# Side-chain changes in a nanobody against a CBS domain-containing protein

The target is a CBS domain-containing protein from Actinomycetes.

Target sequence: MVADPKTLPSHASVTAARDAFADEHVHLLLLVEGRELVGTLTRDDLAGEHPPQMSALDLATLEGRVIAPDVPLDEAGARMRDTGRRRLAVVDGEGRLLGLLCLKRHGRGFCTAEDLASRRSSQA

Starting nanobody, numbered sequentially along the chain: QVQLQESGGGLVQPGGSLTLSCAASGYGFRFLNMGWFRQAPGKENEGVAAIEYNGRRTTYADSVKGRFTISRDNAKDTVYLRMNSLKPEDTAIYYCASLRNVYSLGGAADYWGQGTQVTVSS

Co-folded model of the target and the binder:
């Protein structure tokens, strides 16, 4: 689990969400209000014509993109493989965002914060 | 992933009350924003009420505000619609559904129930 995932504020525009997806490594945007997760977005959610100042939250969903922190990892992995979802937000019983669960490309294991950091860093 | 089944519909006199239930099975109900929608004969489907996955926020259509109450019990994977002061205009098939957010009752939904008939007639 990535404990400090990238987020956007709940009032973010469609333009702001599209700008965040310009980074090819970003696959799931997390919309928050304080510490509370209020929406998620994929690139597919932003597909089509939308006014650039439209609220991104109007296109967002939590459906199928959230998991409780106490779900065993093997069960979480099985659900993610069955649904084709490689990213889930980890959210507690009060709706607070705890992190991001990321499945590796071939479905074998979970990404770590170090895995994500190494993908962003050039190494000489 | 989630299956939804409504119950509690029926025939009631004007001014009466009903409580609808929507039982969920499968994983993920606890993290779904839920809503009730209705469709009257010859009319478009309309959102009635919505509740956030954690129960903190609710939204109501103006036509039902003050008369209807949405609630949820995540331990029982159930959402409820308590309907008081029923009017003939409330006659419709009522559906529970998942919602993308609670701020718009017209939002897209991925899961729908089969519906339950509510008829308000003397």
């Amino acid at each position: 689990m990535v404990a400090d995932p990238k987020t956007l504020p709940s009032h973010a525009s469609v333009t702001a969400a599209r700008d965040a997806f310009a980074d090819e490594h970003v696959h799931l945007l997390l919309l928050v209000e304080g510490r509370e997760l209020v929406g998620t977005l994929t690139r597919d959610d932003l597909a089509g014509e939308h006014p650039p100042q439209m609220s991104a939250l109007d296109l967002a969903t939590l459906e199928g993109r959230v998991i409780a922190p106490d779900v065993p990892l093997d069960e979480a992995g099985a659900r993610m493989r069955d649904t084709g979802r490689r990213r889930l937000a980890v959210v507690d019983g009060e709706g607070r965002l705890l992190g991001l669960l990321c499945l590796k490309r071939h479905g074998r294991g979970f990404c770590t914060a170090e895995d994500l950091a190494s993908r962003r860093s050039s190494q000489a | 992933q989630v299956q939804l089944q409504e119950s509690g519909g029926g025939l009631v006199q004007p001014g009466g009350s009903l409580t609808l239930s929507c039982a969920a099975s499968g994983y993920g109900f606890r993290f779904l924003n839920m809503g009730w929608f209705r469709q009257a004969p010859g009319k478009e489907n309309e959102g009635v009420a919505a509740i956030e996955y954690n129960g903190r926020r609710t939204t109501y259509a103006d036509s039902v505000k003050g008369r209807f109450t949405i609630s949820r019990d995540n331990a029982k994977d159930t959402v409820y619609l308590r309907m008081n002061s029923l009017k003939p205009e409330d006659t419709a098939i009522y559906y529970c559904a998942s919602l993308r957010n609670v701020y718009s009752l017209g939002g897209a939904a991925d899961y729908w129930g089969q519906g339950t008939q509510v008829t308000v007639s003397s």

All structures and binding effects described here are computed predictions, not experimental measurements.

(1) On this prediction, changing the nanobody's N to Y at position 33 (CDR1) and D to N at position 110 (CDR3) would weaken binding. Neither this mutant nor the starting design, which serves as the baseline, docks reliably, so contacts cannot explain the difference.

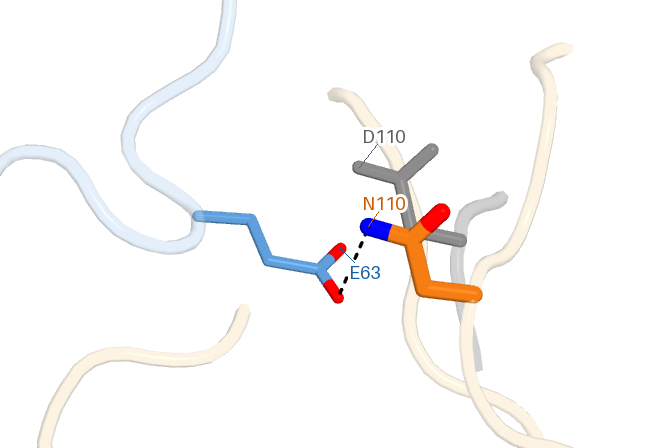
D to N at position 110 near target E63, with the old side chain gray, the new one orange and the target blue. Throughout, dashed lines are the polar contacts of just the one model drawn; the description keeps to bonds found in a majority of the models.

(2) All told, the mutant with R to K at position 30 and F to I at position 31 is predicted to bind more weakly. Both CDR1 changes keep the general character of the side chain, and the binding mode remains uncertain.

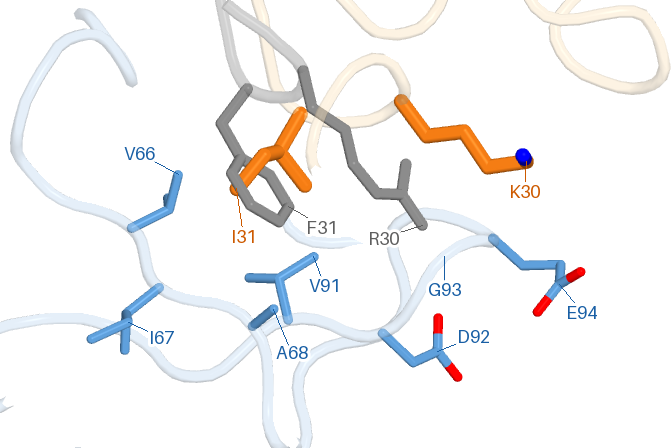
R to K at position 30 and F to I at position 31, with target V66, A68 and V91.

(3) For F to L at position 31 and Y to W at position 53 (CDR2), the computed consequence is that binding worsens. One ring is removed and another enlarged, with no dependable structure to show which matters.

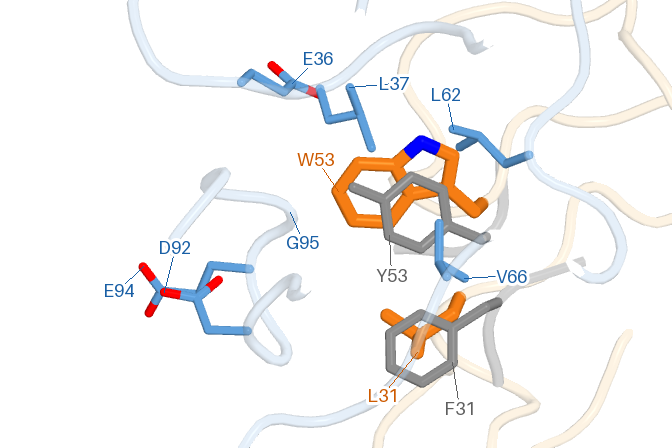
F to L at position 31 and Y to W at position 53, with target L37, L62 and V66.

(4) When it comes to F to Y at position 31 and Y to F at position 103 (CDR3), predicted binding gets better. A defined complex emerges: Y31 rests against target V66 and V91 and hydrogen-bonds to the V91 backbone, while F103 lies against target L57. The added hydroxyl may help anchor CDR1, and the less polar ring may suit leucine, but their effects are not separated. This mutant becomes the baseline.

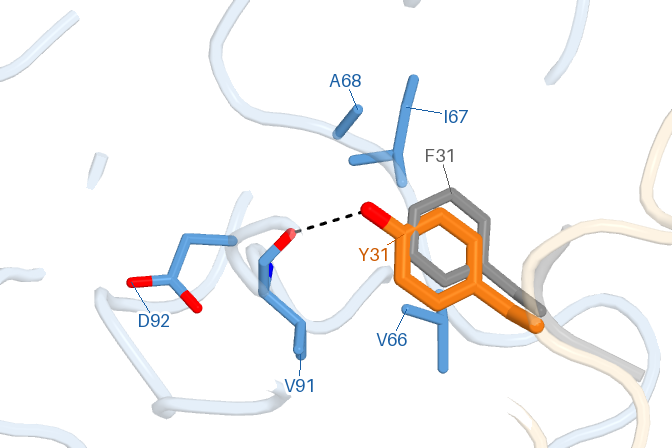
F to Y at position 31, with target V66 and V91.

(5) As modelled, Y to D at position 53 and N to G at position 101 (CDR3) would make binding far weaker. In the baseline, Y53 hydrogen-bonds to the backbone of target L37 and G95 and packs against L62, V91 and G95, while N101 meets target L57. The mutant has no reliable placement, plausibly because a carboxylate suits the nonpolar patch poorly and glycine offers nothing to pack.

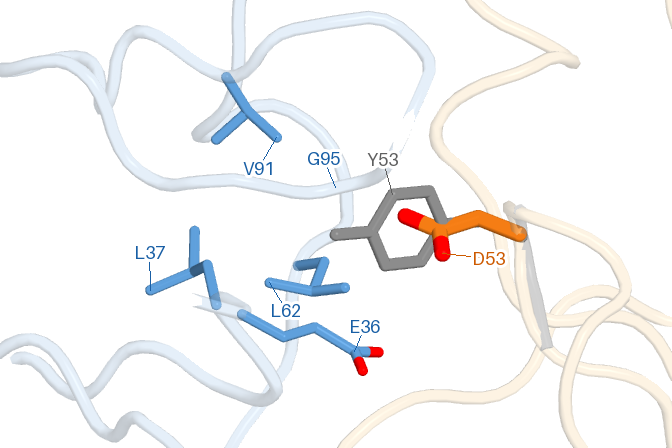
Y to D at position 53, laid onto the baseline pose, with target L37, L62, V91 and G95.

(6) Overall, the mutant with Y to F at position 53 and D to T at position 110 is expected to bind more weakly. Its docking is uncertain. Since D110 has no lasting target contact, loss of the Y53 hydroxyl and its hydrogen-bonding capacity is the likelier cause, though it is not isolated.

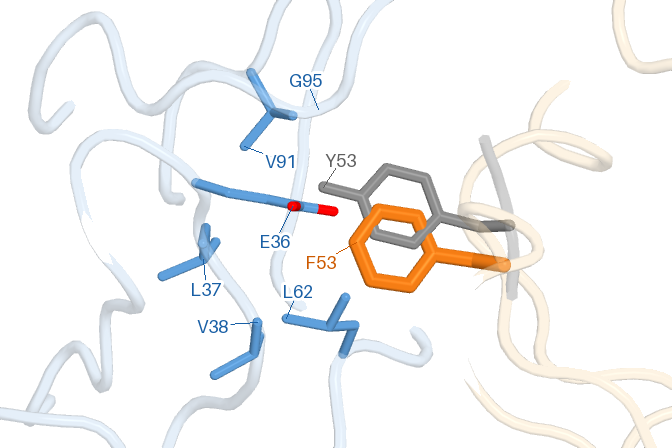
Y to F at position 53, with target L37, L62 and G95.

(7) With R to L at position 30 and N to G at position 33, predicted binding worsens sharply. Baseline R30 only grazes target A68, D70 and G93, and N33 only grazes target L62, yet the mutant loses its defined placement. Such light contacts do not explain the drop, although glycine might loosen CDR1.

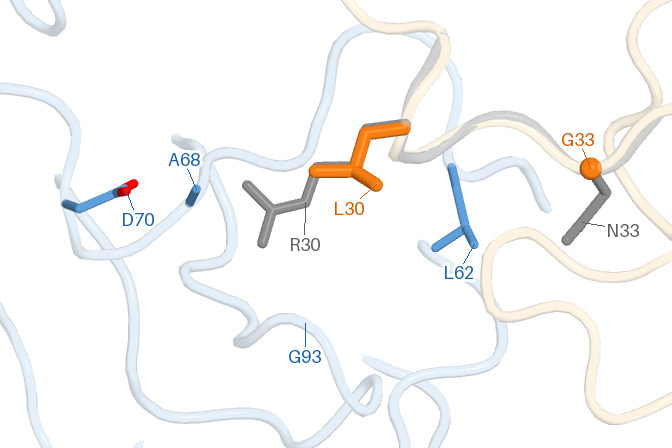
R to L at position 30 and N to G at position 33, laid onto the baseline pose, with target L62, A68, D70 and G93.

(8) As for E to S at position 52 (CDR2) and A to L at position 108 (CDR3), modelled binding gets far better. E52 holds a negative charge close to target E36, whereas neutral S52 just brushes it. L108 lightly touches target D58 and L59, where alanine has no stable contact. Binder R57 gains packing against target E36 and binder F103 against target E33, while Y53 loses its packing with target V91. Relief of charge repulsion is a plausible explanation, though L108 may contribute. Both changes enter the baseline.

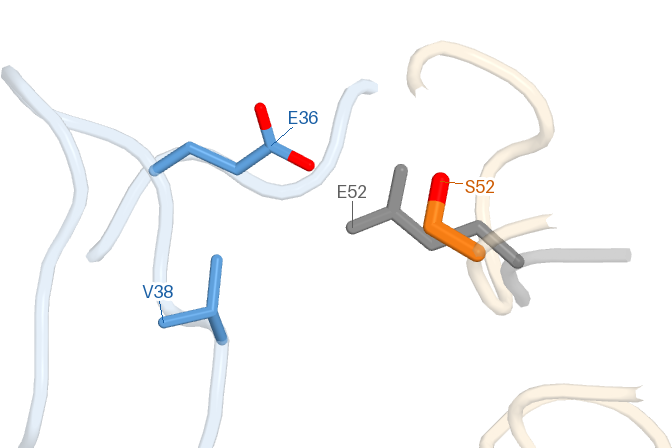
E to S at position 52, with target E36 and V38.

(9) On this prediction, R to G at position 100, F to N at position 103 and L to Q at position 108 would make binding much weaker. Baseline R100 lies along target D58, L59 and A60 and hydrogen-bonds to the L59 backbone, with F103 on target E33 and L57 and L108 at the margin. The mutant no longer docks convincingly, probably because CDR3 loses so much packing surface.

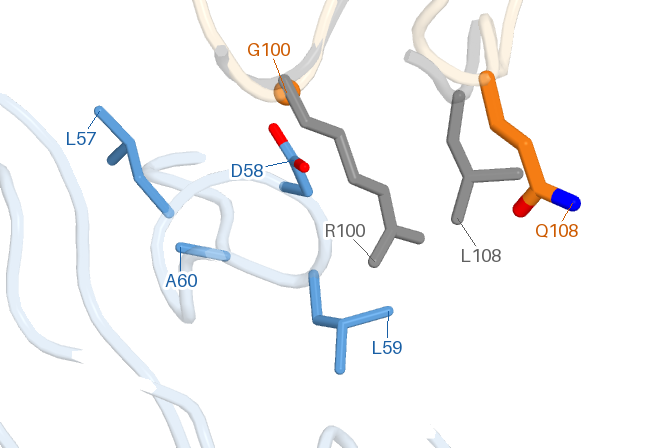
R to G at position 100 and L to Q at position 108, laid onto the baseline pose, with target L57 to A60.

(10) All told, the mutant with R to K at position 30 and N to Q at position 101 is predicted to bind far more weakly. Q101 keeps the contact with target L57 and the hydrogen bond to D58 but no longer packs against D58. K30 loses faint contacts with target D92 and G93, and binder R56 loses its salt bridge to target E36, although Y53 regains target V91. The longer amide may shift the interface, but lysine at 30 also appears in unfavorable mutant 2.

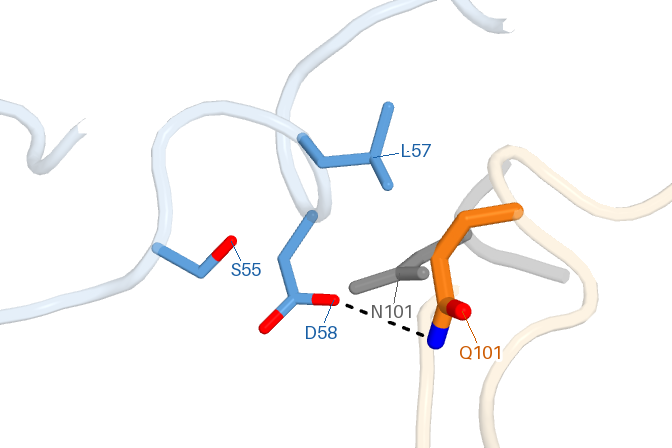
N to Q at position 101, with target S55, L57 and D58.

(11) For R to H at position 30, Y to S at position 31 and N to D at position 54 (CDR2), the computed consequence is much worse binding. Baseline Y31 covers target V66, and N54 hydrogen-bonds to target E36 and the E94 backbone. The mutant cannot be placed reliably. Serine is probably too small to replace the ring, and aspartate would bring negative charge near two glutamates.

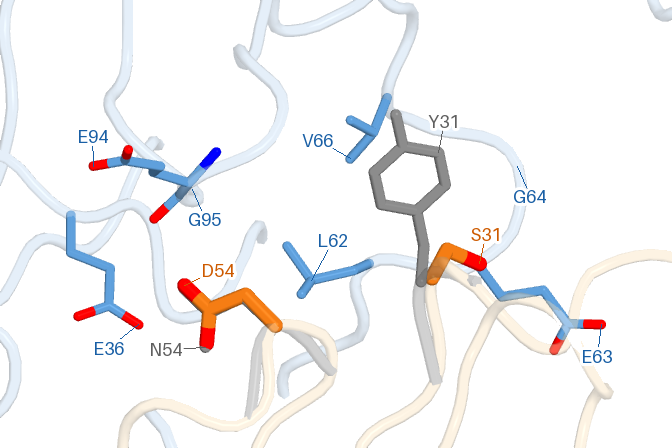
Y to S at position 31 and N to D at position 54, laid onto the baseline pose, with target E36, V66 and E94.

(12) When it comes to F to L at position 103 and Y to E at position 111 (CDR3), predicted binding gets worse. L103 fails to keep the ring's contacts with target E33 and L57. Y111 packs against and hydrogen-bonds to target E63, whereas E111 sets a like charge beside it. Binder R56 and R57 also lose interactions with target E36, and renewed contact between Y31 and target V91 apparently does not compensate.

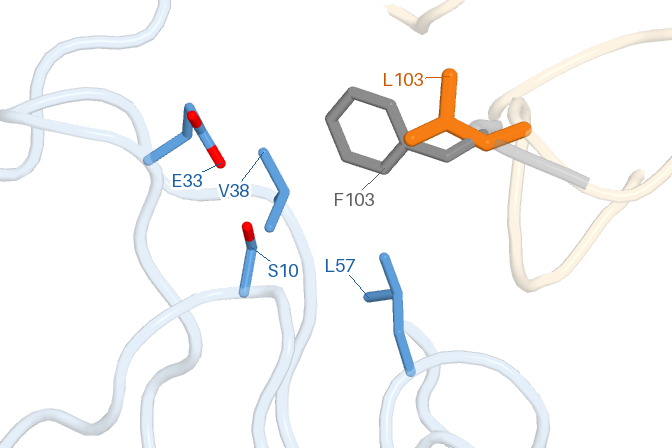
F to L at position 103, with target E33, V38 and L57.

(13) As modelled, Y to R at position 53, L to P at position 108 and Y to D at position 111 would make binding far weaker. No dependable complex results. Two hydrogen-bonding rings are gone, aspartate may repel target E63, and proline may distort CDR3.

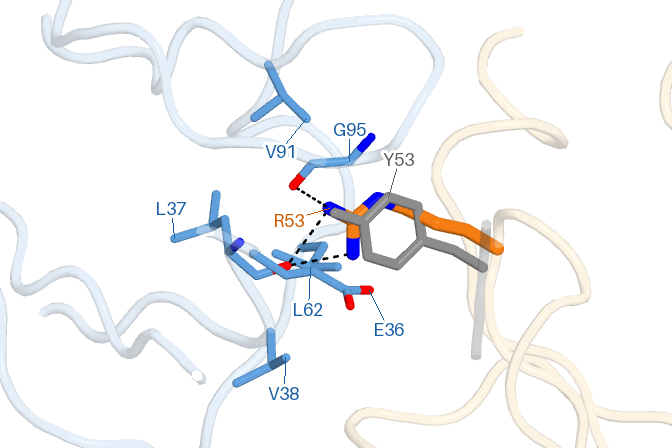
Y to R at position 53, with target L37, L62 and G95.

(14) Overall, the mutant with Y to E at position 27 (CDR1), N to K at position 54 and G to S at position 107 (CDR3) is expected to bind more strongly. K54 trades asparagine's hydrogen bonds for packing along target G93, E94 and G95, where positive charge may suit the acidic surroundings. E27 newly skims target E63, and position 107 still makes no lasting contact. Binder R56 gains packing against target E94, R57 gains a hydrogen bond to the target E33 backbone, and Y53 shifts its packing from target G95 to V91. All three changes join the baseline.

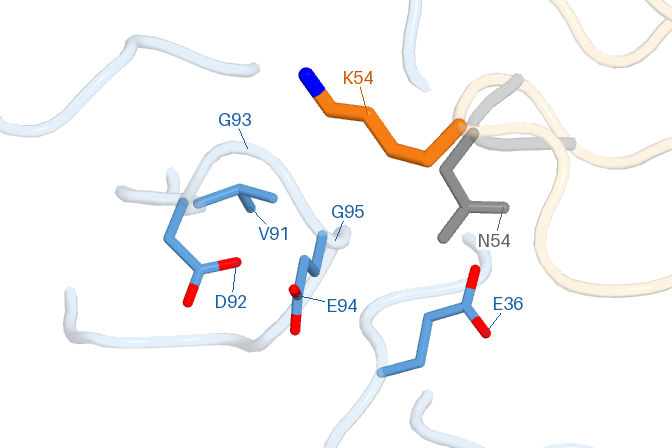
N to K at position 54, with target E36, G93, E94 and G95.

(15) With R to E at position 30, R to S at position 56 (CDR2) and A to V at position 109 (CDR3), predicted binding roughly holds. S56 exchanges packing against target E94 for a hydrogen bond to target E36, while positions 30 and 109 have no persistent contact before or after. The baseline is kept.

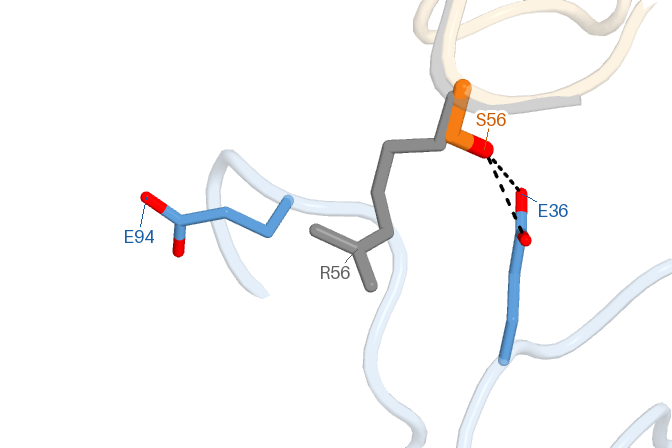
R to S at position 56, with target E36 and E94.

(16) As for R to S at position 56 and S to T at position 104 (CDR3), computed binding gets worse. S56 makes the same exchange as before, and either residue at 104 only brushes target D58. The contacts do not explain the difference from mutant 15: threonine may be unfavorable, or that mutant's other changes may offset a cost of S56.

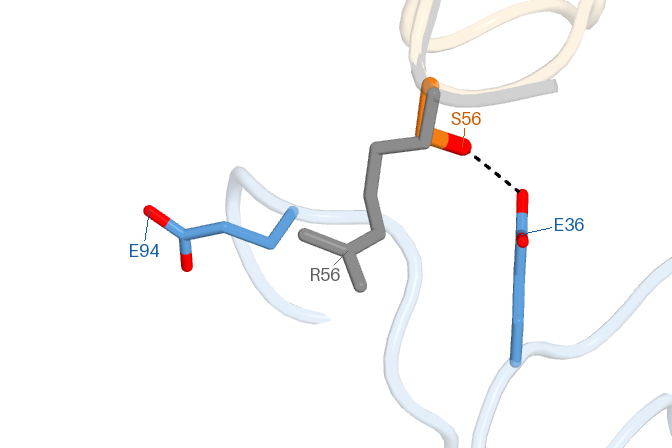
R to S at position 56, with target E36 and E94.

(17) On this prediction, R to Y at position 56 and N to L at position 101 would make binding much weaker. Docking becomes uncertain. Leucine's side chain cannot hydrogen-bond to target D58 as asparagine's can, and tyrosine removes a positive charge near target E94, so either change could be responsible.

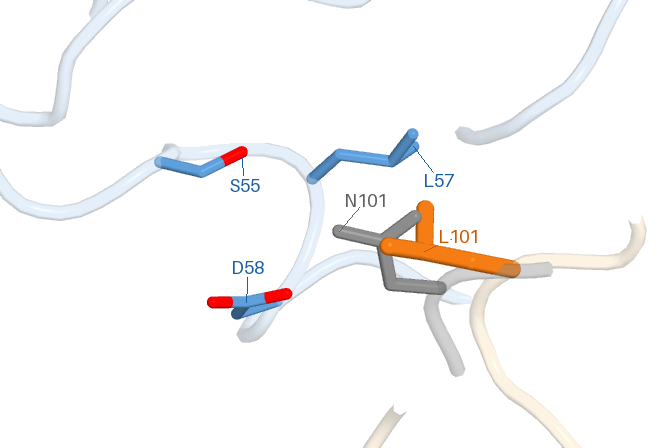
N to L at position 101, with target S55, L57 and D58.

The best design is mutant 14, which carries the changes from mutants 4 and 8 as well as its own. Its interface is confidently modelled, and it is predicted to bind far better than the start.

Final sequence: QVQLQESGGGLVQPGGSLTLSCAASGEGFRYLNMGWFRQAPGKENEGVAAISYKGRRTTYADSVKGRFTISRDNAKDTVYLRMNSLKPEDTAIYYCASLRNVFSLGSLADYWGQGTQVTVSS

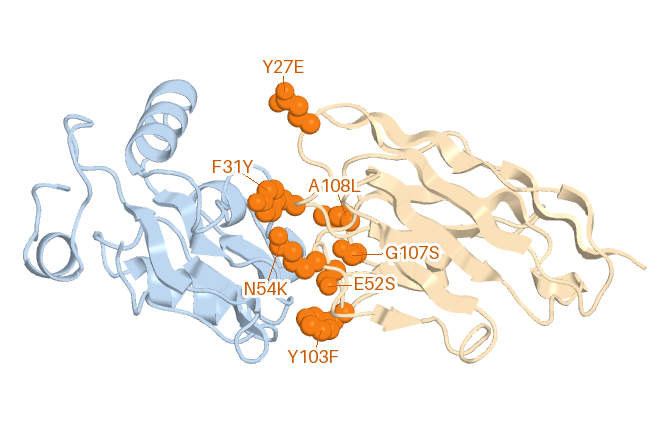
The final complex, with the target pale blue, the binder pale orange and side chains that differ from the start as orange spheres.

The predictions favor a binder that covers this target's nonpolar patches with aromatic rings: Y31 on target V66, Y53 on target L62 and V91 with a hydrogen bond to the L37 backbone, and F103 on target V38 and L57. Along target L57 to A60, they favor the long side chain of R100 and the short amide of N101, while binder L32 and Y111 meet target E63. Near target E33, E36 and E94, they favor a small neutral residue at binder position 52 and basic residues at 54 and 57, with some latitude at 56.

The predictions argue against acidic side chains at binder positions 52, 53, 54 and 111, against losing the rings at 31 and 103 or the hydroxyl at 53, and against replacing N101. Because every mutant combines changes, these preferences for individual positions remain inferences.